A phenylalanine on one of the target's helices sits among several nonpolar side chains of the starting binder, with polar and charged residues close by. The target is a bacterial HicB family protein, and the binder is a helical miniprotein of 75 residues. All structures here are computer models, and every binding outcome is predicted from them rather than measured.

Target sequence: MNTMEYKEYVAKIEYDPEIKLFCGTVINATPNTFYGASVDELEKELANTIEEYFKFCSEKGLKPKKPEVQSVRS

Starting binder sequence: PSEEEKKKIAAIKEVIELLKEIAKIAEENRGNPLKINRKVSNKLIYIQFIMYLLLGISPETIKKIIHKILIIILN

Structure prediction before any mutation:
Amino acid sequence: MNTMEYKEYVAKIEYDPEIKLFCGTVINATPNTFYGASVDELEKELANTIEEYFKFCSEKGLKPKKPEVQSVRS
Amino acid sequence: PSEEEKKKIAAIKEVIELLKEIAKIAEENRGNPLKINRKVSNKLIYIQFIMYLLLGISPETIKKIIHKILIIILN
């Protein structure tokens, strides 16, 4: 099972053959999807997604969900 | 209209504006190989936040919508 982490937020990584990109889906907060052609691109997109999540929550007066039950425990 | 309804209406309007912005970017790049740049990526990210956190749309539905948008803008 391919996963990626940023600040304890975890995303599952799958390949999407229709668009020929890897798709990441955050699994322990907002279930956003993001896309990239390489590991480096996916890492940048995950980090951007999580940082924008913090900004969005701040702007809307919401508390970001804490990253719980991370895959690293297994 | 209730405060809850006003918030949902505003959220829907925000999604529509983001979609119009993506469509404009896609039209400006028609005929060229598109790549997802930061401007498009940020708009797609915000659409998903709004749909999930403010509108309560299921993750499965949101993923389908985003996938359709990507097929449109990458082709």

That phenylalanine is the target's Phe56. The binder's second helix lies against it and against the target's loop from Thr30 to Asn32, while the third helix reaches the target's Asp16, Glu18, Ile19 and Tyr35. Substitutions are always in the binder, and each variant is compared with the parent, the best design up to that point.

Problem. What does Q48S+H67Y, with one substitution in each of these helices, do to the starting design?

Solution. Computed binding goes down. The binder's Gln48 rests on the target's Asn32 and hydrogen-bonds to Thr33, whereas the shorter serine only grazes Asn32. Tyrosine at 67 gives up histidine's hydrogen bonds to the target's Asp16 and Glu18. Either loss could be responsible.

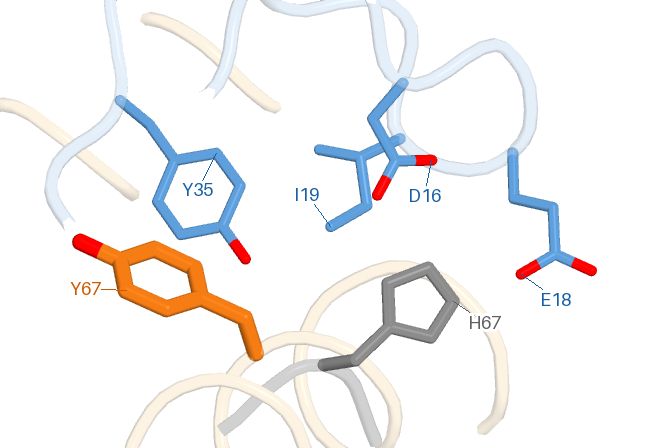
H67Y beside the target's Asp16, Glu18, Ile19 and Tyr35, with the old side chain in gray, the new in orange and target residues in blue. The close-ups each come from a single predicted structure, whose polar contacts are dashed; the discussion ignores those that don't recur across predictions.

Problem. How does Q48H+Y52R, both in the second helix, compare?

Solution. It ranks worse. Histidine at 48 hydrogen-bonds to the target's Asn32 but abandons Thr33. The binder's Tyr52 lays its ring on the target's Thr30 and Pro31, while arginine finds no lasting partner. Both substitutions probably loosen the hold on this loop.

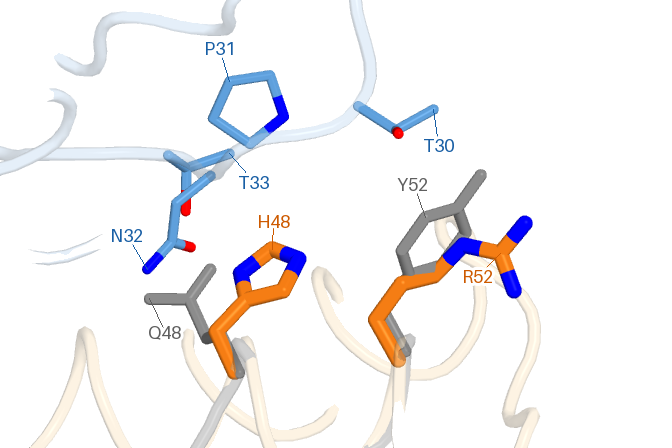
Q48H and Y52R with the target's Thr30, Pro31, Asn32 and Thr33.

Problem. What follows from N42L+L53M in the same helix?

Solution. The pair is predicted to be harmless, with no real gain, so the parent stays. Position 42 trades a hydrogen bond to the target's Asn48 for packing against Glu52. Methionine at 53, nonpolar like leucine, covers the same target rings, Tyr53 and Phe56.

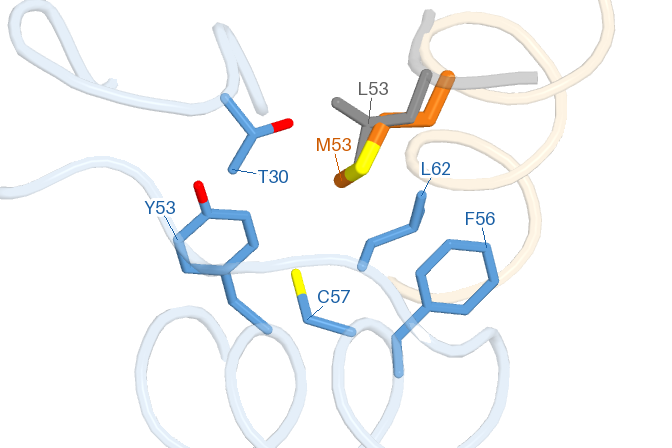
L53M near the target's Tyr53, Phe56 and Leu62.

Problem. How does I45N+H67K fare?

Solution. It outperforms the starting design in silico and becomes the parent. Asparagine at 45 keeps the backbone hydrogen bond with the target's Asn32 and the packing on Thr49, and adds a hydrogen bond to Thr49. Lysine at 67 replaces histidine's hydrogen bonds with salt bridges to the target's Asp16 and Glu18. Each suits its polar surroundings, though their shares of the gain are unknown.

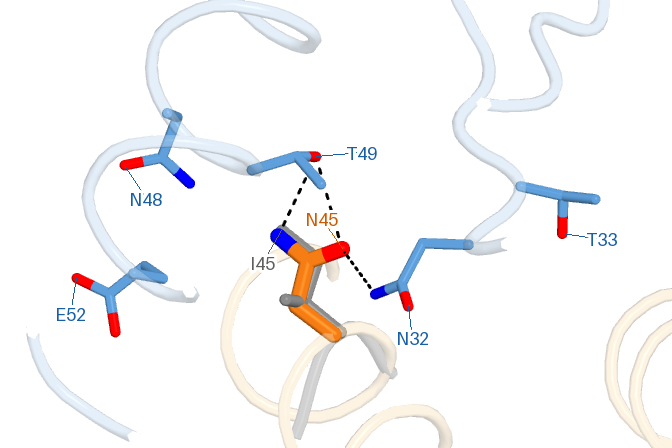
I45N among the target's Asn32, Asn48, Thr49 and Glu52.

Problem. What is the effect of S41G+L53R in the second helix?

Solution. Computed binding falls sharply. Glycine cannot make the hydrogen bond from the binder's Ser41 to the target's Glu45, and it tends to destabilize helices. The binder's Arg38 also loses its salt bridge to that glutamate. Arginine at 53 still lies on the target's Phe56 and hydrogen-bonds to Tyr53, so the contacts point more toward position 41.

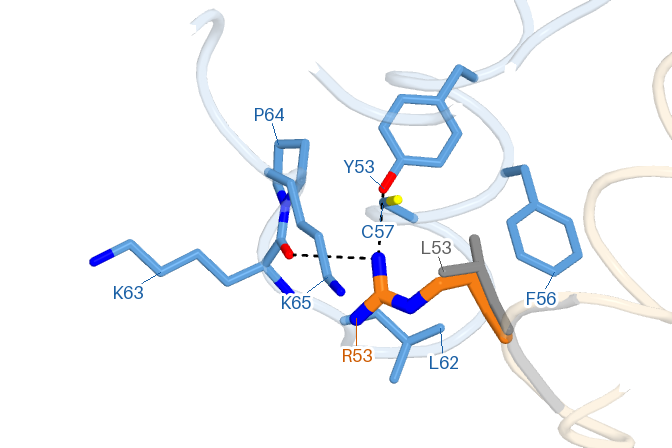
L53R with the target's Tyr53, Phe56 and Leu62.

Problem. Where does the triple substitution Y52F+L53D+L54N rank?

Solution. It ranks far worse. Phenylalanine at 52 preserves the packing on the target's Thr30 and Pro31. The binder's Leu53 and Leu54, however, both lean on the target's Phe56, which aspartate and asparagine hardly reach. Short polar side chains probably leave this aromatic surface poorly covered.

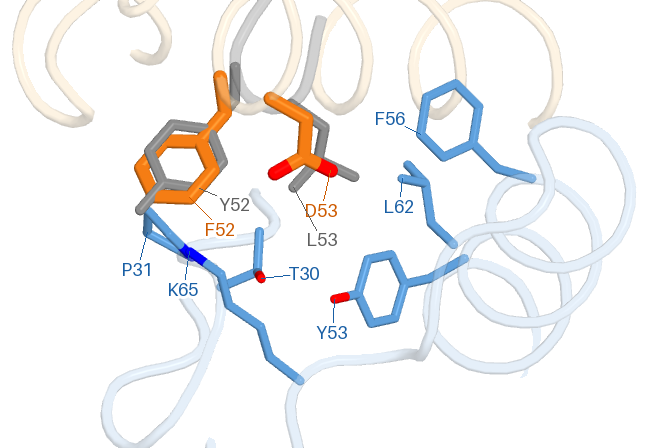
L53D and Y52F near the target's Thr30, Pro31, Tyr53 and Phe56.

Problem. What happens with phenylalanine in both helices, Y46F+K67F?

Solution. The variant is greatly inferior by the score. Position 46 still lies against the target's Glu52 and Phe56 but lacks the hydroxyl that bonded to Glu59. At 67, a nonpolar ring meets the target's Asp16 and Glu18 where lysine formed salt bridges. Hydrogen bonds to the target's Asn32 and Thr33 also disappear. Packing alone seems a poor exchange for polar partners at these acids.

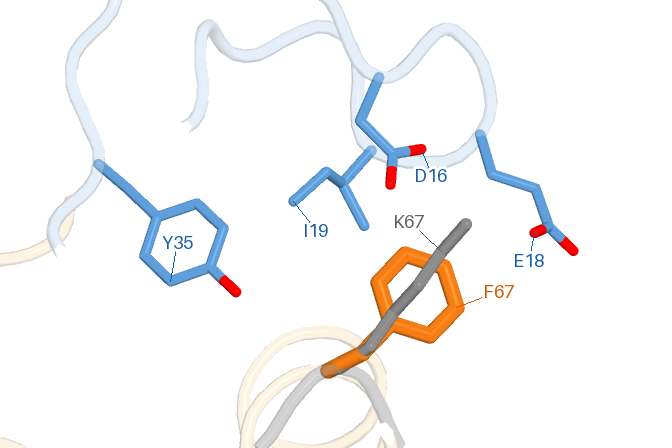
K67F beside the target's Asp16, Glu18 and Ile19.

Problem. How does N45I+Y52L, which restores the original residue at 45, compare?

Solution. It underperforms in silico. Isoleucine packs against the target's Asn48, Thr49 and Glu52, but the hydrogen bonds to Thr49 and Asn32 are gone. Leucine at 52 touches the target's Pro31 without reaching Thr30 as the ring did. The binder's Gln48 and Phe49 also lose packing on that loop, suggesting a looser fit.

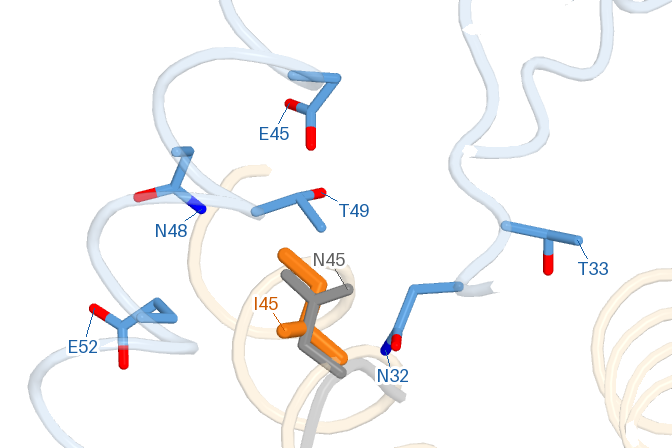
N45I with the target's Asn32, Asn48, Thr49 and Glu52.

Problem. What comes of Y52F+L53M?

Solution. Computed binding is about level, and the parent is kept. Phenylalanine covers the target's Thr30 and Pro31, and methionine covers Tyr53 and Phe56, much as before. The hydroxyl of the binder's Tyr52 therefore looks dispensable, and the earlier drop with Y52F+L53D+L54N more likely comes from replacing the leucines.

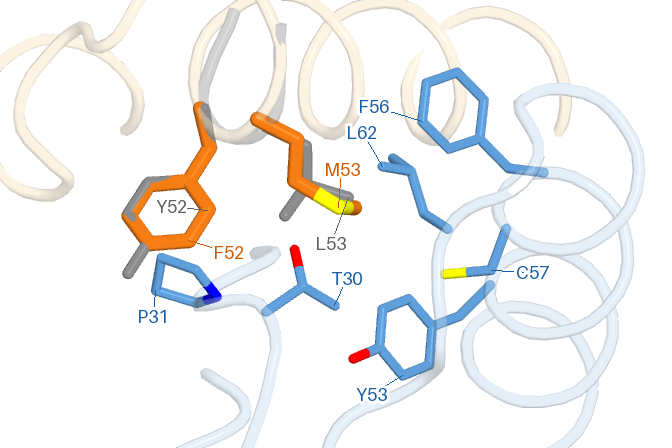
L53M and Y52F near the target's Thr30, Pro31, Tyr53 and Phe56.

Problem. What does Y46R+L53K, adding positive charge to the second helix, do?

Solution. Computed binding goes up, and this variant is the new parent. Arginine at 46 stays on the target's Phe56 and forms a salt bridge with Glu59, despite the like charge of Lys60 nearby. Lysine at 53 also lies on Phe56, presumably through its long carbon chain. Elsewhere, the binder's Leu34 and Asn37 engage the target's Ala37 and Tyr35, while the binder's Glu14 and Arg38 lose salt bridges. The bridge to Glu59 is a plausible contributor, but it is not tested alone.

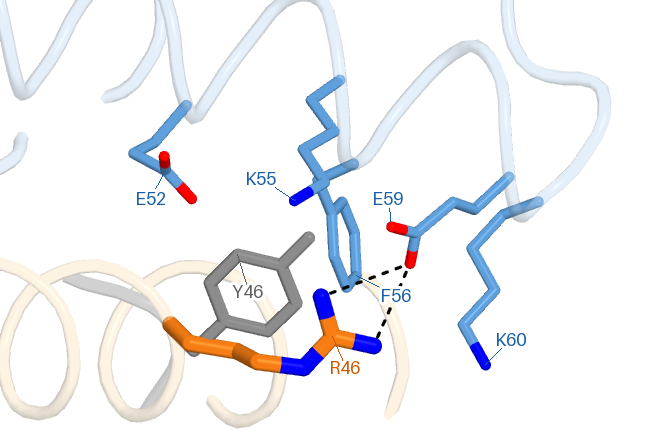
Y46R among the target's Phe56, Glu59 and Lys60.

Problem. How does S41L+Q48N fare?

Solution. It is predicted to be very harmful. Leucine at 41 touches the target's Glu45 but cannot hydrogen-bond to it. Asparagine at 48 has glutamine's amide on a chain one carbon shorter, and it loses the bond to the backbone of the target's Thr33. Reach appears to matter as well as chemistry.

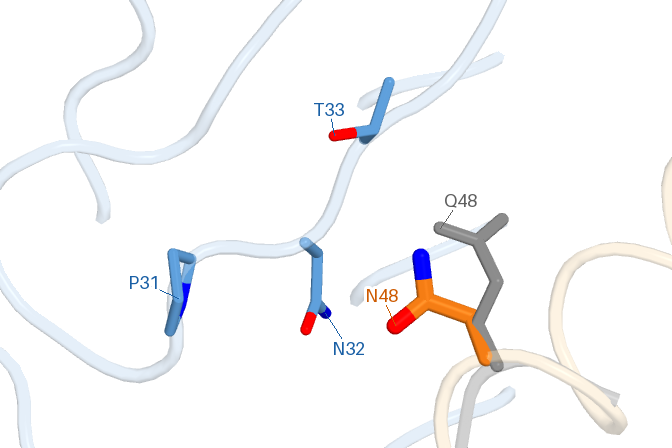
Q48N beside the target's Pro31, Asn32 and Thr33.

Problem. What is the result of R38D+S41A+L70V, spread over both helices?

Solution. It ranks far below the parent. Alanine at 41 removes the hydrogen bond to the target's Glu45. Arginine at 38 only brushes the target's Glu41 and Glu45, but aspartate there may be repelled by them. In the third helix, the smaller valine keeps the target's Tyr35 and loses Ile19. All three could contribute.

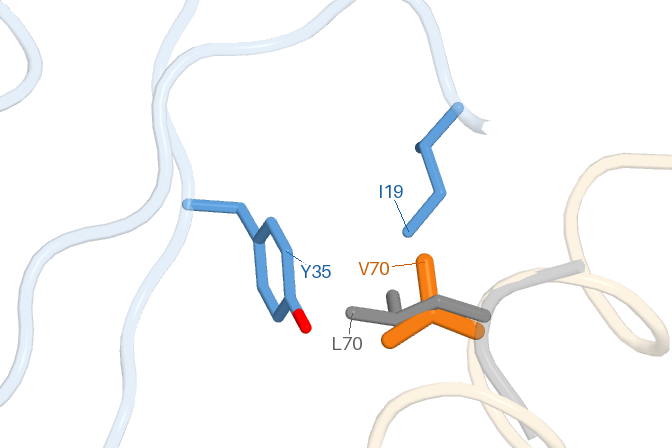
L70V with the target's Ile19 and Tyr35.

Problem. Does N37H+F49L+L70I change the ranking?

Solution. It ranks about the same and is not carried forward. Leucine at 49 reaches everything phenylalanine does: the target's Thr30, Asn32, Glu52, Tyr53 and Phe56. An aromatic ring thus seems optional here. Histidine at 37 leaves the target's Tyr35 for Glu41 and Glu45, and isoleucine at 70 loses Ile19, so gains and losses may cancel.

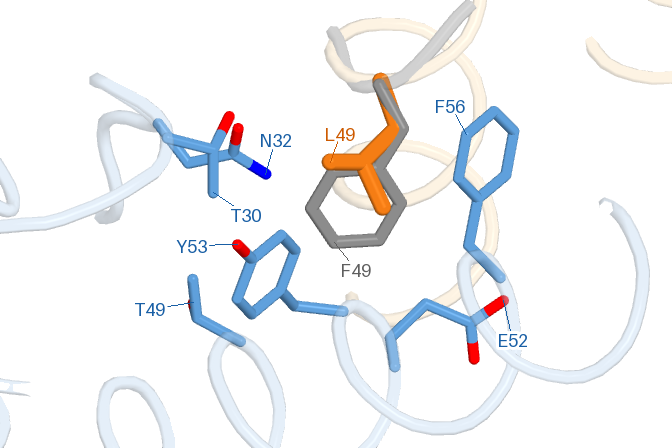
F49L among the target's Thr30, Asn32, Glu52, Tyr53 and Phe56.

Problem. How does Q48N+K53I compare?

Solution. It is inferior by the score. Isoleucine at 53 keeps lysine's contact with the target's Phe56. Asparagine at 48 again falls short of bonding to the target's Thr33, and the binder's Asn45 loses its hydrogen bonds with Asn32. The shortened side chain at 48 is the likelier cause.

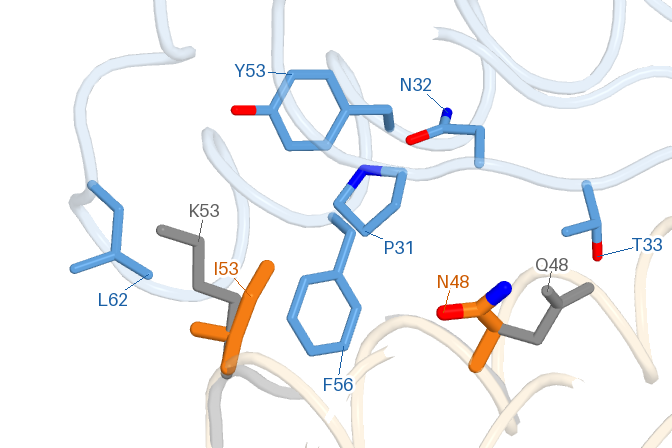
Q48N and K53I near the target's Asn32, Thr33 and Phe56.

Problem. What does R38F+Q48R do?

Solution. Computed binding drops steeply. Arginine at 48 hydrogen-bonds to the target's Thr33 but no longer rests on Asn32, and the binder's Asn45 loses its bonds there too. Phenylalanine at 38 scarcely meets the target's Glu45. Holding Thr33 without Asn32 may be insufficient, although the contacts do not fully explain so large a fall.

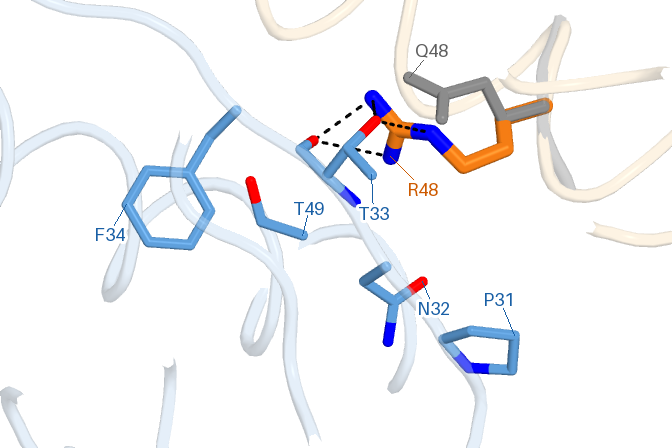
Q48R with the target's Asn32 and Thr33.

Problem. Where does N42S+K53I+S58P rank?

Solution. It ranks better and takes over as the parent. Serine at 42 hydrogen-bonds to the target's Glu52, which asparagine only packed against, and the binder's Asn45 now bonds to Glu52 too. Isoleucine at 53 spans the target's Tyr53 and Phe56. Proline at 58 makes no lasting target contact, but it might stiffen its loop. No one substitution can be credited, though the result supports the suspicion that Q48N causes the drop with Q48N+K53I.

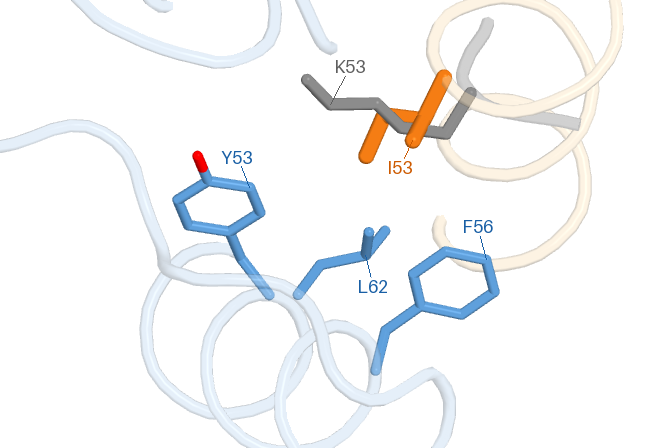
K53I beside the target's Tyr53, Phe56 and Leu62.

Problem. What follows from replacing two asparagines in the second helix, N37L+N45I?

Solution. The variant underperforms badly in silico. Leucine at 37 lies on the target's Leu21 and Tyr35 but forfeits the hydrogen bond to Tyr35's backbone. Isoleucine at 45 gives up the bonds to the target's Asn32, Thr49 and Glu52. As with N45I+Y52L, nonpolar packing apparently fails to repay the lost hydrogen bonds.

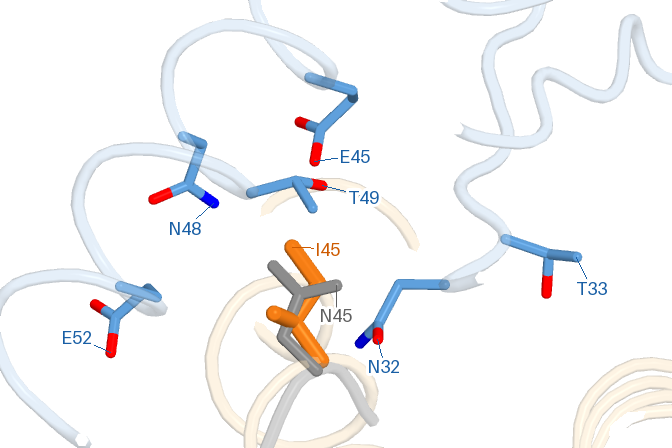
N45I among the target's Asn32, Thr49 and Glu52.

Problem. How does S42V+Y52R fare?

Solution. It is predicted to be harmful, so the parent stands. Valine at 42 touches the target's Glu52 without serine's hydrogen bond. Arginine at 52 this time bonds to the target's Thr30 and Asn32, yet the binder's Asn45 and Gln48 lose contacts with Asn32. New hydrogen bonds may be of little use when their neighbors lose their hold.

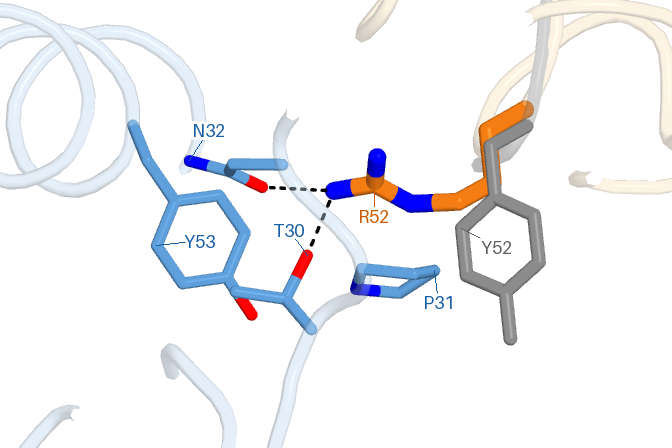
Y52R with the target's Thr30, Pro31 and Asn32.

The best design overall carries N42S+I45N+Y46R+L53I+S58P+H67K. It ranks far better than the starting design, and its interface is predicted with confidence.

Final binder sequence: PSEEEKKKIAAIKEVIELLKEIAKIAEENRGNPLKINRKVSSKLNRIQFIMYILLGIPPETIKKIIKKILIIILN

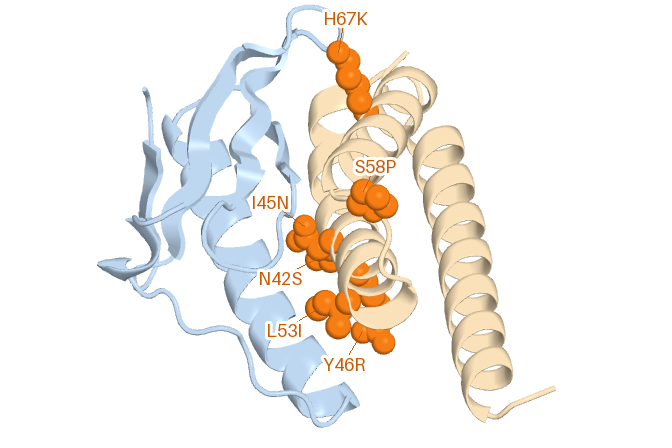
The final complex, with the target in pale blue, the binder in pale orange and side chains that differ from the start as orange spheres.

For this target, the predictions favor a nonpolar center surrounded by well-matched polar partners. Binder positions 49, 50, 53 and 54 cover the target's Phe56, and 49 and 53 also reach Tyr53. Phenylalanine or leucine serves at 49, while leucine, methionine, isoleucine and even lysine can serve at 53. An aromatic ring at 52 suits the target's Thr30 and Pro31, and Leu70 spans the target's Ile19 and Tyr35.

Around that center, the models favor glutamine at 48 for the target's Asn32 and Thr33, asparagine at 45 for Thr49 and Glu52, and serines at 41 and 42 for Glu45 and Glu52. Arginine at 46 pairs with the target's Glu59, and lysine at 67 with Asp16 and Glu18.

Because the substitutions come in groups, the warnings are inferences. Every variant that replaces Gln48 or Ser41 ranks lower. The predictions also argue against short polar residues at 53 and 54, arginine or leucine at 52, a return to isoleucine at 45, and aromatic rings at 67.